Side-chain replacements in a nanobody directed at a Rhodoferax koreense PqqD family protein

The target was the HPr-rel-A system PqqD family protein of Rhodoferax koreense, possibly a single domain of it: MSLWSRAGSGEHVYREWPDEDHAVVYDAASGSTHLVELLGMEVLQLLESSPRTPAEIAEVLAARFDEQDGPAIVEYIKTTLLQLQDAGLVVSKSL

The starting binder was a nanobody (VHH) of 113 residues: EVQLVESGGGVVQPGGSLRLSCVASRIRVSVNGFAWYRQTPGNQRDWLATIVNNGDTYYADSVKGRFTVSRDNAKNTVYLQMNSLRPEDTALYYCRDRLLGYWGQGTLVTVSS

The site on the target comprised an acidic loop from Glu16 to His22, the loop residue Glu37 followed by the helical Leu38, Leu39 and Glu42, a helix-to-loop stretch from Ala63 to Glu67, and the helical Tyr76. Numbering is sequential along each chain and follows no antibody scheme. All structures and binding outcomes were computed, and none was measured. Each variant was built from, and compared with, the best design up to that point, called the reference.

Under Val31Phe in CDR1 and Leu99Thr in CDR3, predicted affinity went down. Leu99 had lain against target Leu39, Arg64 and Phe65, and the shorter threonine reached only Leu39. Phe31 added contact with target Ala63 and a backbone hydrogen bond to Arg64, while binder Arg26 lost its backbone bond to target Asp66. The effects of the two replacements could not be separated.

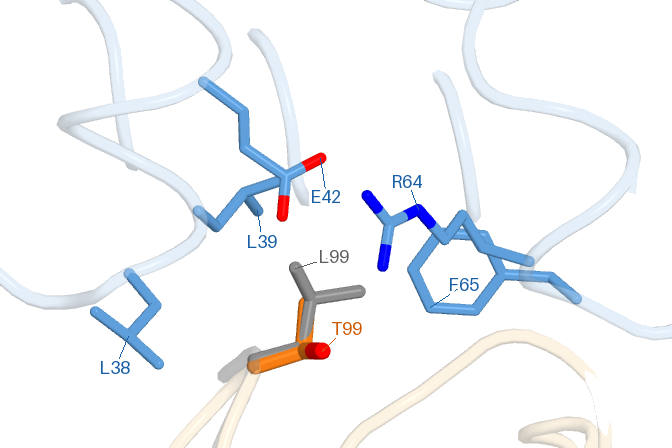
Leu99Thr near target Leu39, Arg64 and Phe65, with the old side chain in gray, the new one in orange and target residues in blue. Only one of the repeated predictions is pictured each time, with dashes for its possible hydrogen bonds; the text follows the consensus of the predictions, so the two can differ.

Leu99Val was then taken alone, and it hurt predicted binding severely. Valine preserved the backbone hydrogen bond and side-chain contact with target Leu39 but fell short of Arg64 and Phe65. Hydrophobicity alone therefore seemed insufficient here without the length to span the patch.

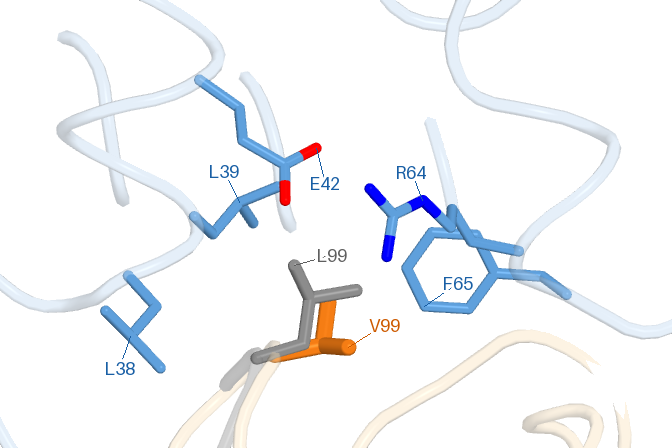
Leu99Val beside target Leu38, Leu39, Arg64 and Phe65.

The pairing of Thr50Val in CDR2 with Arg98Phe in CDR3 was computed to be highly unfavorable. Thr50 had donated a hydrogen bond to the backbone of target Pro18, and Arg98 to that of Trp17. Neither new side chain could do so, but the variant could not be placed reliably on the target, leaving its contacts unknown.

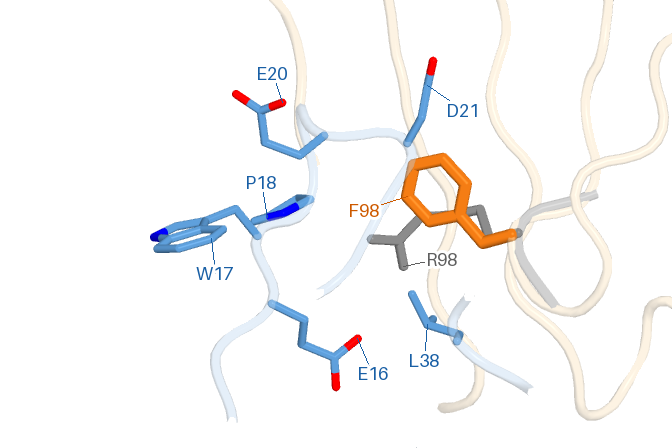
Arg98Phe near target Trp17, Pro18 and Glu20, with the variant superimposed on the earlier design's pose.

In the variant with Arg28Leu and Asn32Ser, both in CDR1, the modelled association was far weaker than in the reference. Leu28 kept a backbone bond to target Arg64 but gave up the hydrogen bond to the Phe65 backbone. Asn32 had bonded to both the backbone and side chain of Arg64, which the shorter serine only grazed. Either polar loss may have contributed.

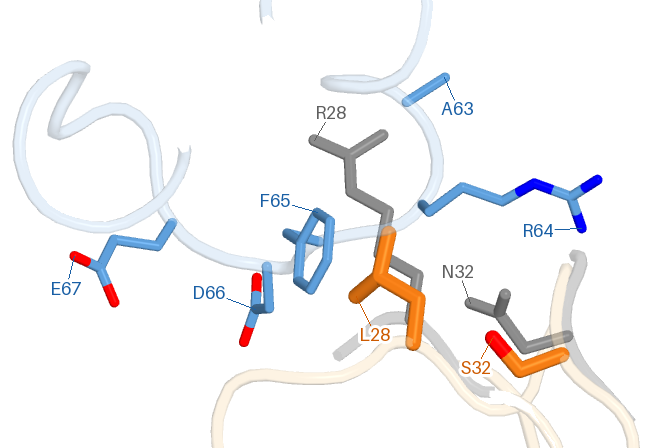
Arg28Leu and Asn32Ser along target Ala63 to Glu67.

With Arg26Lys in CDR1 and Asn53Glu in CDR2, predicted affinity rose. Position 26 retained its backbone bond to target Asp66 and moved its salt bridge from Asp69 to Glu67. Asn53 had scarcely met target Arg64, whereas glutamate formed a salt bridge with it, although close to the like-charged Glu42. The new charge pairings plausibly helped, but neither was tested alone. This variant became the reference.

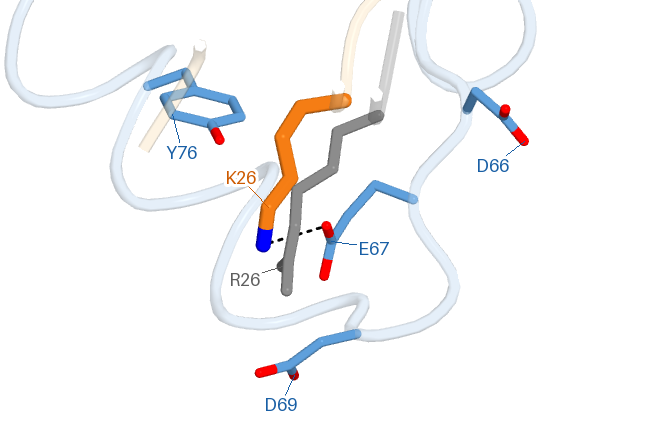
Arg26Lys with target Asp66, Glu67 and Asp69.

The next replacement was Leu99Lys, which was predicted to harm binding greatly. Lysine formed a salt bridge with target Glu42, but exchanged leucine's contacts with Arg64 and Phe65 for a positive charge near Arg64. Binder Lys26 and Arg28 also lost their salt bridges. The new ion pair apparently could not compensate for these losses.

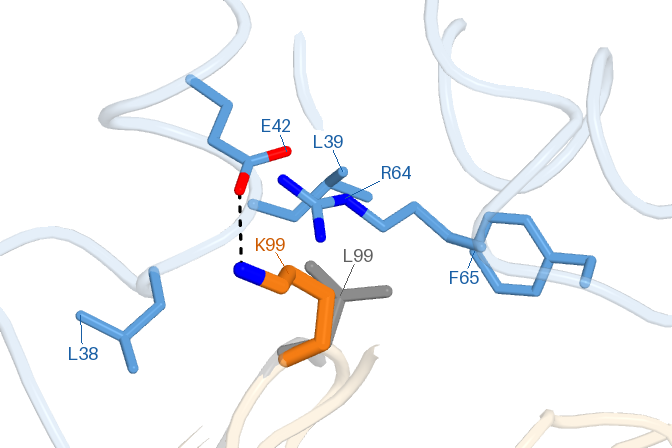
Leu99Lys among target Leu39, Glu42, Arg64 and Phe65.

Arg28Leu together with Leu100Asn in CDR3 was strongly unfavorable in the prediction. In this reference, Arg28 bonded to the backbone of target Ala63 and Phe65 and formed a salt bridge with Asp66; leucine retained only the backbone bond to Arg64. Asn100 traded nonpolar contact with target Leu39 for a hydrogen bond to Tyr76. The binder also shifted on the target, further obscuring each replacement's share.

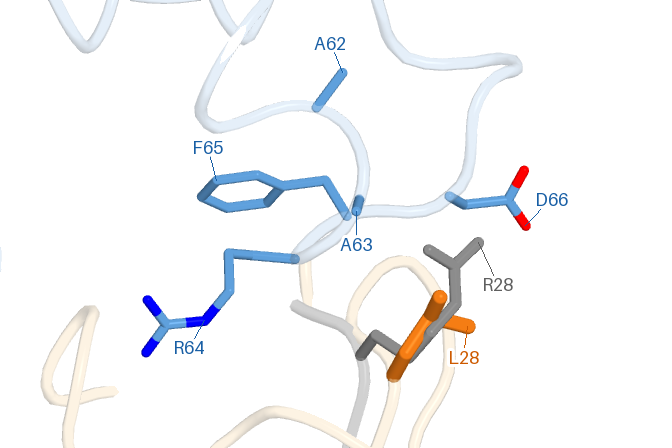
Arg28Leu beside target Ala63, Arg64, Phe65 and Asp66.

In the Arg96Val variant, altered in CDR3, computed binding was weaker than in the reference. Arg96 had bonded to the backbone of target Asp21 and paired with Glu37, while valine made no lasting contact. The hydrogen bond from binder Tyr37 to target Asp21 disappeared too. A long, positive side chain appeared to suit this acidic corner.

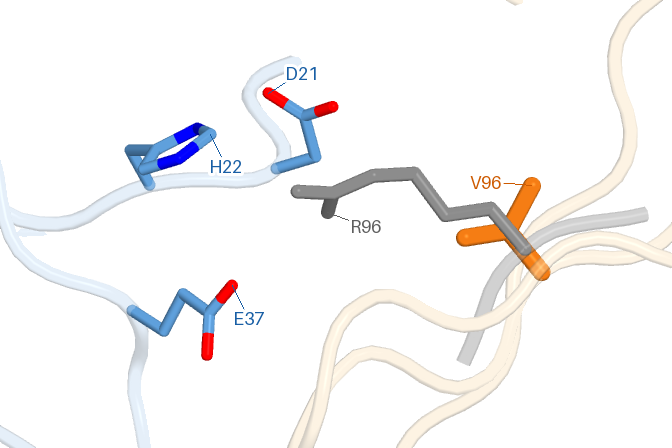
Arg96Val facing target Asp21, His22 and Glu37.

Under Leu100Met, predicted affinity went up. Leu100 in the reference rested only against target Leu39, whereas methionine reached Tyr76 as well. Its longer, flexible, nonpolar chain probably fitted the space between them better. The replacement was carried into the new reference.

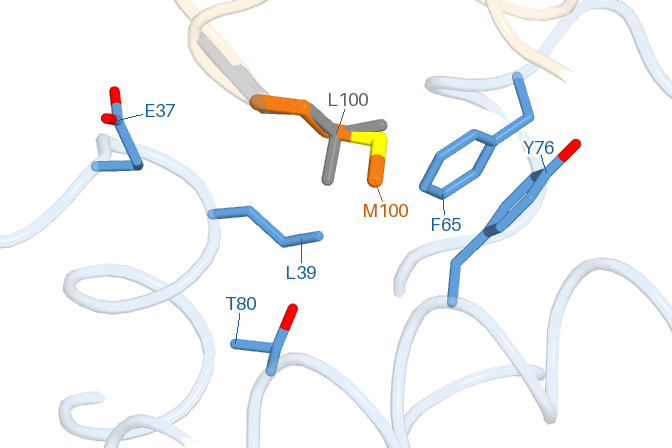
Leu100Met near target Leu39, Phe65 and Tyr76.

Leu99Lys was revisited in this background, where it again hurt predicted binding severely. Lysine paired with target Glu42 and this time kept contact with Arg64, but the like charges remained close and contact with Phe65 was still lost. This supported the inference that the position needed an uncharged side chain reaching Phe65.

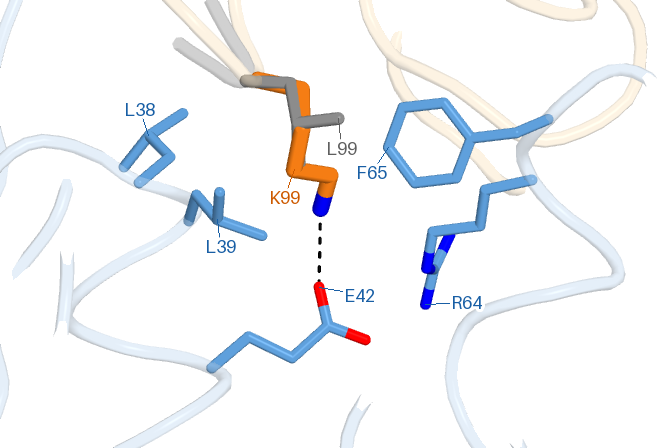
Leu99Lys with target Leu38, Leu39, Glu42, Arg64 and Phe65.

The combination of Arg98Lys and Leu99Phe had essentially no predicted effect. Lys98 kept hydrogen bonds to the backbone of target Trp17 and Glu20, but lost arginine's salt bridge with Glu16 and its contacts with Pro18. Phe99 covered the same target residues as leucine and added Leu38. The reference was retained.

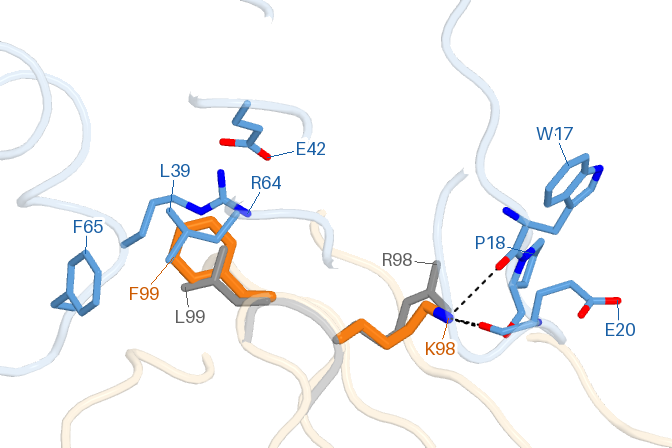
Leu99Phe and Arg98Lys with target Trp17, Glu20, Leu39, Arg64 and Phe65.

In the variant carrying only Leu99Phe, modelled binding was about as strong as in the reference. The ring maintained contact with target Leu39, Arg64 and Phe65 and extended to Leu38. The patch thus seemed to accept either large nonpolar residue, although the added contact brought no evident gain.

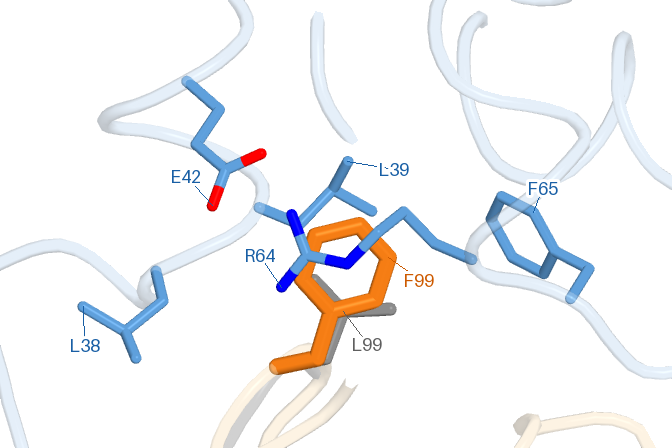
Leu99Phe beside target Leu38, Leu39, Arg64 and Phe65.

Under Arg98Lys alone, predicted affinity held steady. Lysine again bonded to the backbone of target Trp17 and Glu20, and a backbone bond to Leu38 appeared. The salt bridge with Glu16 seemed dispensable, provided that a positive hydrogen-bond donor still reached the loop. Neither single replacement was adopted.

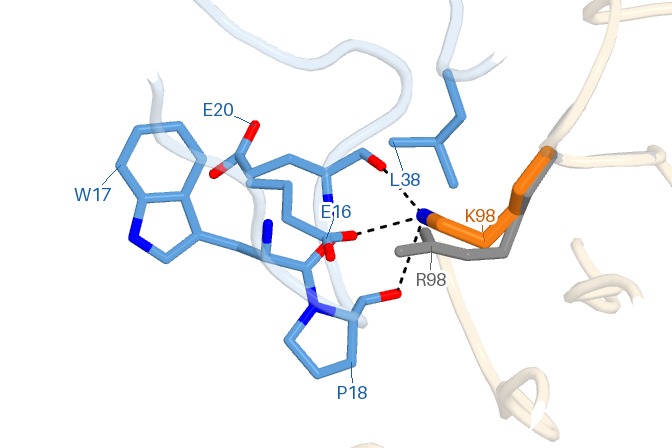
Arg98Lys near target Glu16, Trp17, Glu20 and Leu38.

Arg96Thr and Leu99Ser came next, and were predicted to damage binding heavily. Thr96 lost arginine's hold on target Asp21 and Glu37, and binder Tyr37 again lost its bond to Asp21. Ser99 kept only the backbone bond to target Leu39. Both changes echoed earlier shortenings at these positions, though their separate costs were unknown.

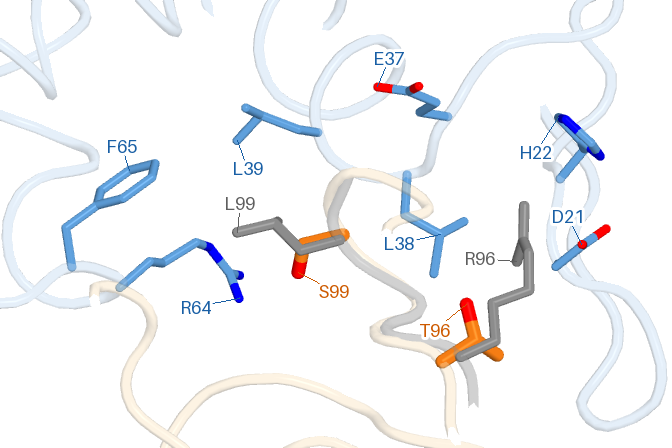
Leu99Ser and Arg96Thr with target Asp21, Glu37, Leu39, Arg64 and Phe65.

Asn32Asp combined with Arg98Lys was computed to be very unfavorable. Lys98 still bonded to the backbone of the target's acidic loop, but Asp32, despite its complementary charge, lost asparagine's hydrogen bonds to target Arg64. Since Arg98Lys alone had been neutral, Asn32Asp was the likelier cause, perhaps because aspartate cannot donate a hydrogen bond to a backbone carbonyl.

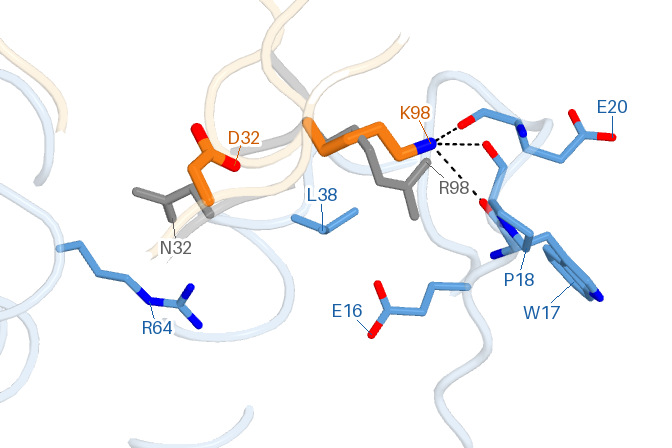
Arg98Lys and Asn32Asp with target Trp17, Pro18, Glu20 and Arg64.

In the variant with Gly33Ser in CDR1 and Leu99Phe, the predicted association was stronger than in the reference. Phe99 again added target Leu38 to leucine's contacts, and Ser33 brushed Leu38 where glycine had made no stable contact. Because Leu99Phe alone had been neutral, the gain pointed to serine, by itself or with the ring, although so light a contact hardly explained it. Both replacements entered the reference.

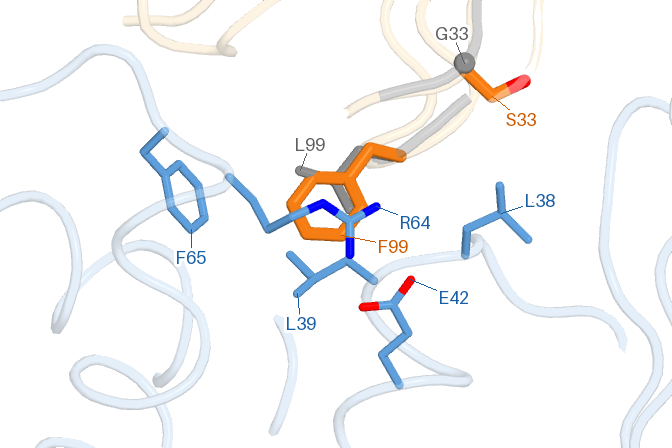
Leu99Phe and Gly33Ser near target Leu38, Leu39, Arg64 and Phe65.

With Ser33Leu and Arg98Phe, predicted affinity fell sharply. No dependable arrangement of the complex emerged, so the new contacts could not be described. Phenylalanine could not reproduce Arg98's polar bonds to target Glu16, Trp17 and Glu20, and Leu33 may have crowded target Leu38, but both explanations remained conjectural.

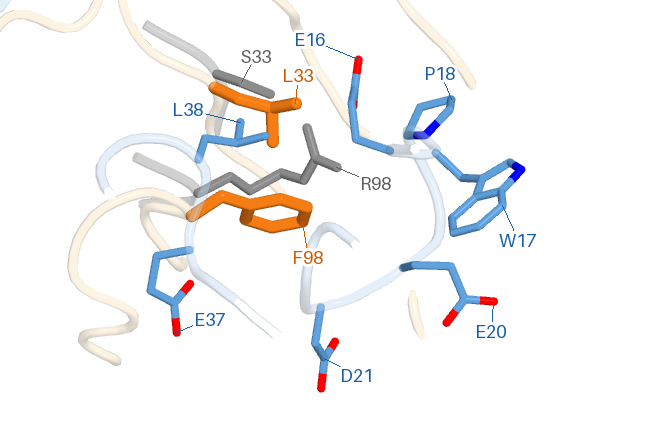
Arg98Phe and Ser33Leu near target Glu16, Trp17, Glu20 and Leu38, with the variant superimposed on the earlier design's pose.

Another variant joined Val31Gly with Gly101Leu in CDR3, and it greatly impaired predicted binding. Gly31 kept the backbone bond to target Arg64 but lost valine's side-chain contact. Leu101 brought nonpolar bulk against the acidic Asp21 and Glu37 of the target, where glycine had only skimmed Glu37. Binder Lys26 also lost its bonds to target Asp66 and Glu67. Either replacement could have been responsible.

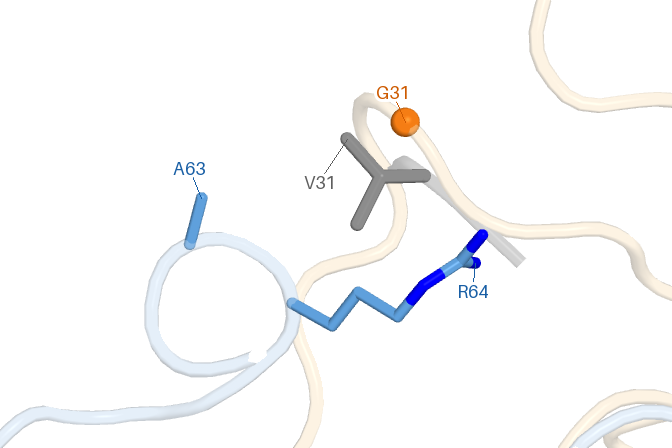
Val31Gly beside target Ala63 and Arg64.

Tyr58Lys in CDR2 had no appreciable predicted effect. Lysine preserved tyrosine's contact with target Pro18 and added a salt bridge with Asp19, while binder Trp47 lost contact with Pro18 and Val52 gained it. The salt bridge may have been too exposed to solvent to matter, and Tyr58 was kept.

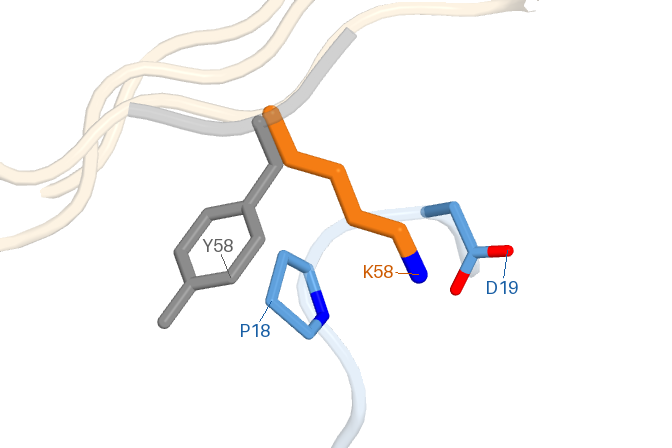
Tyr58Lys with target Pro18 and Asp19.

The best design overall carried Arg26Lys, Gly33Ser, Asn53Glu, Leu99Phe and Leu100Met. It was predicted to bind far better than the starting nanobody, and its interface was modelled with confidence.

Its sequence was: EVQLVESGGGVVQPGGSLRLSCVASKIRVSVNSFAWYRQTPGNQRDWLATIVENGDTYYADSVKGRFTVSRDNAKNTVYLQMNSLRPEDTALYYCRDRFMGYWGQGTLVTVSS

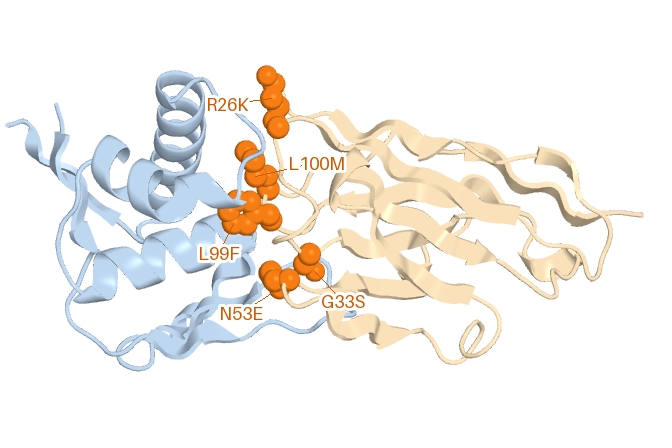
The final complex, with the target in pale blue, the binder in pale orange and the side chains that differ from the start as orange spheres.

Taken together, the predictions favored a nonpolar CDR3 core flanked by polar anchors. Binder position 99 needed a large hydrophobic side chain, leucine or phenylalanine, spanning target Leu39, Arg64 and Phe65, and methionine at 100 extended this surface to Tyr76. Facing the target's acidic loop, arginine was favored at 96 and either arginine or lysine at 98, with binder Tyr37, Trp47 and Thr50 supplying further contacts. Along target Ala63 to Glu67, the preferred set was Lys26, Arg28, Val31, Asn32 and Glu53, with a small serine nearby at 33, although these were assessed only in combinations.

The predictions disfavored short or positively charged residues at 99, short uncharged residues at 96 and, probably, aspartate at 32. Variants with leucine at 28, serine at 32, phenylalanine at 98 or leucine at 101 also fared poorly, though each carried a second replacement. An added salt bridge was not enough to improve predicted binding, and was best avoided where it cost nonpolar contact with target Phe65.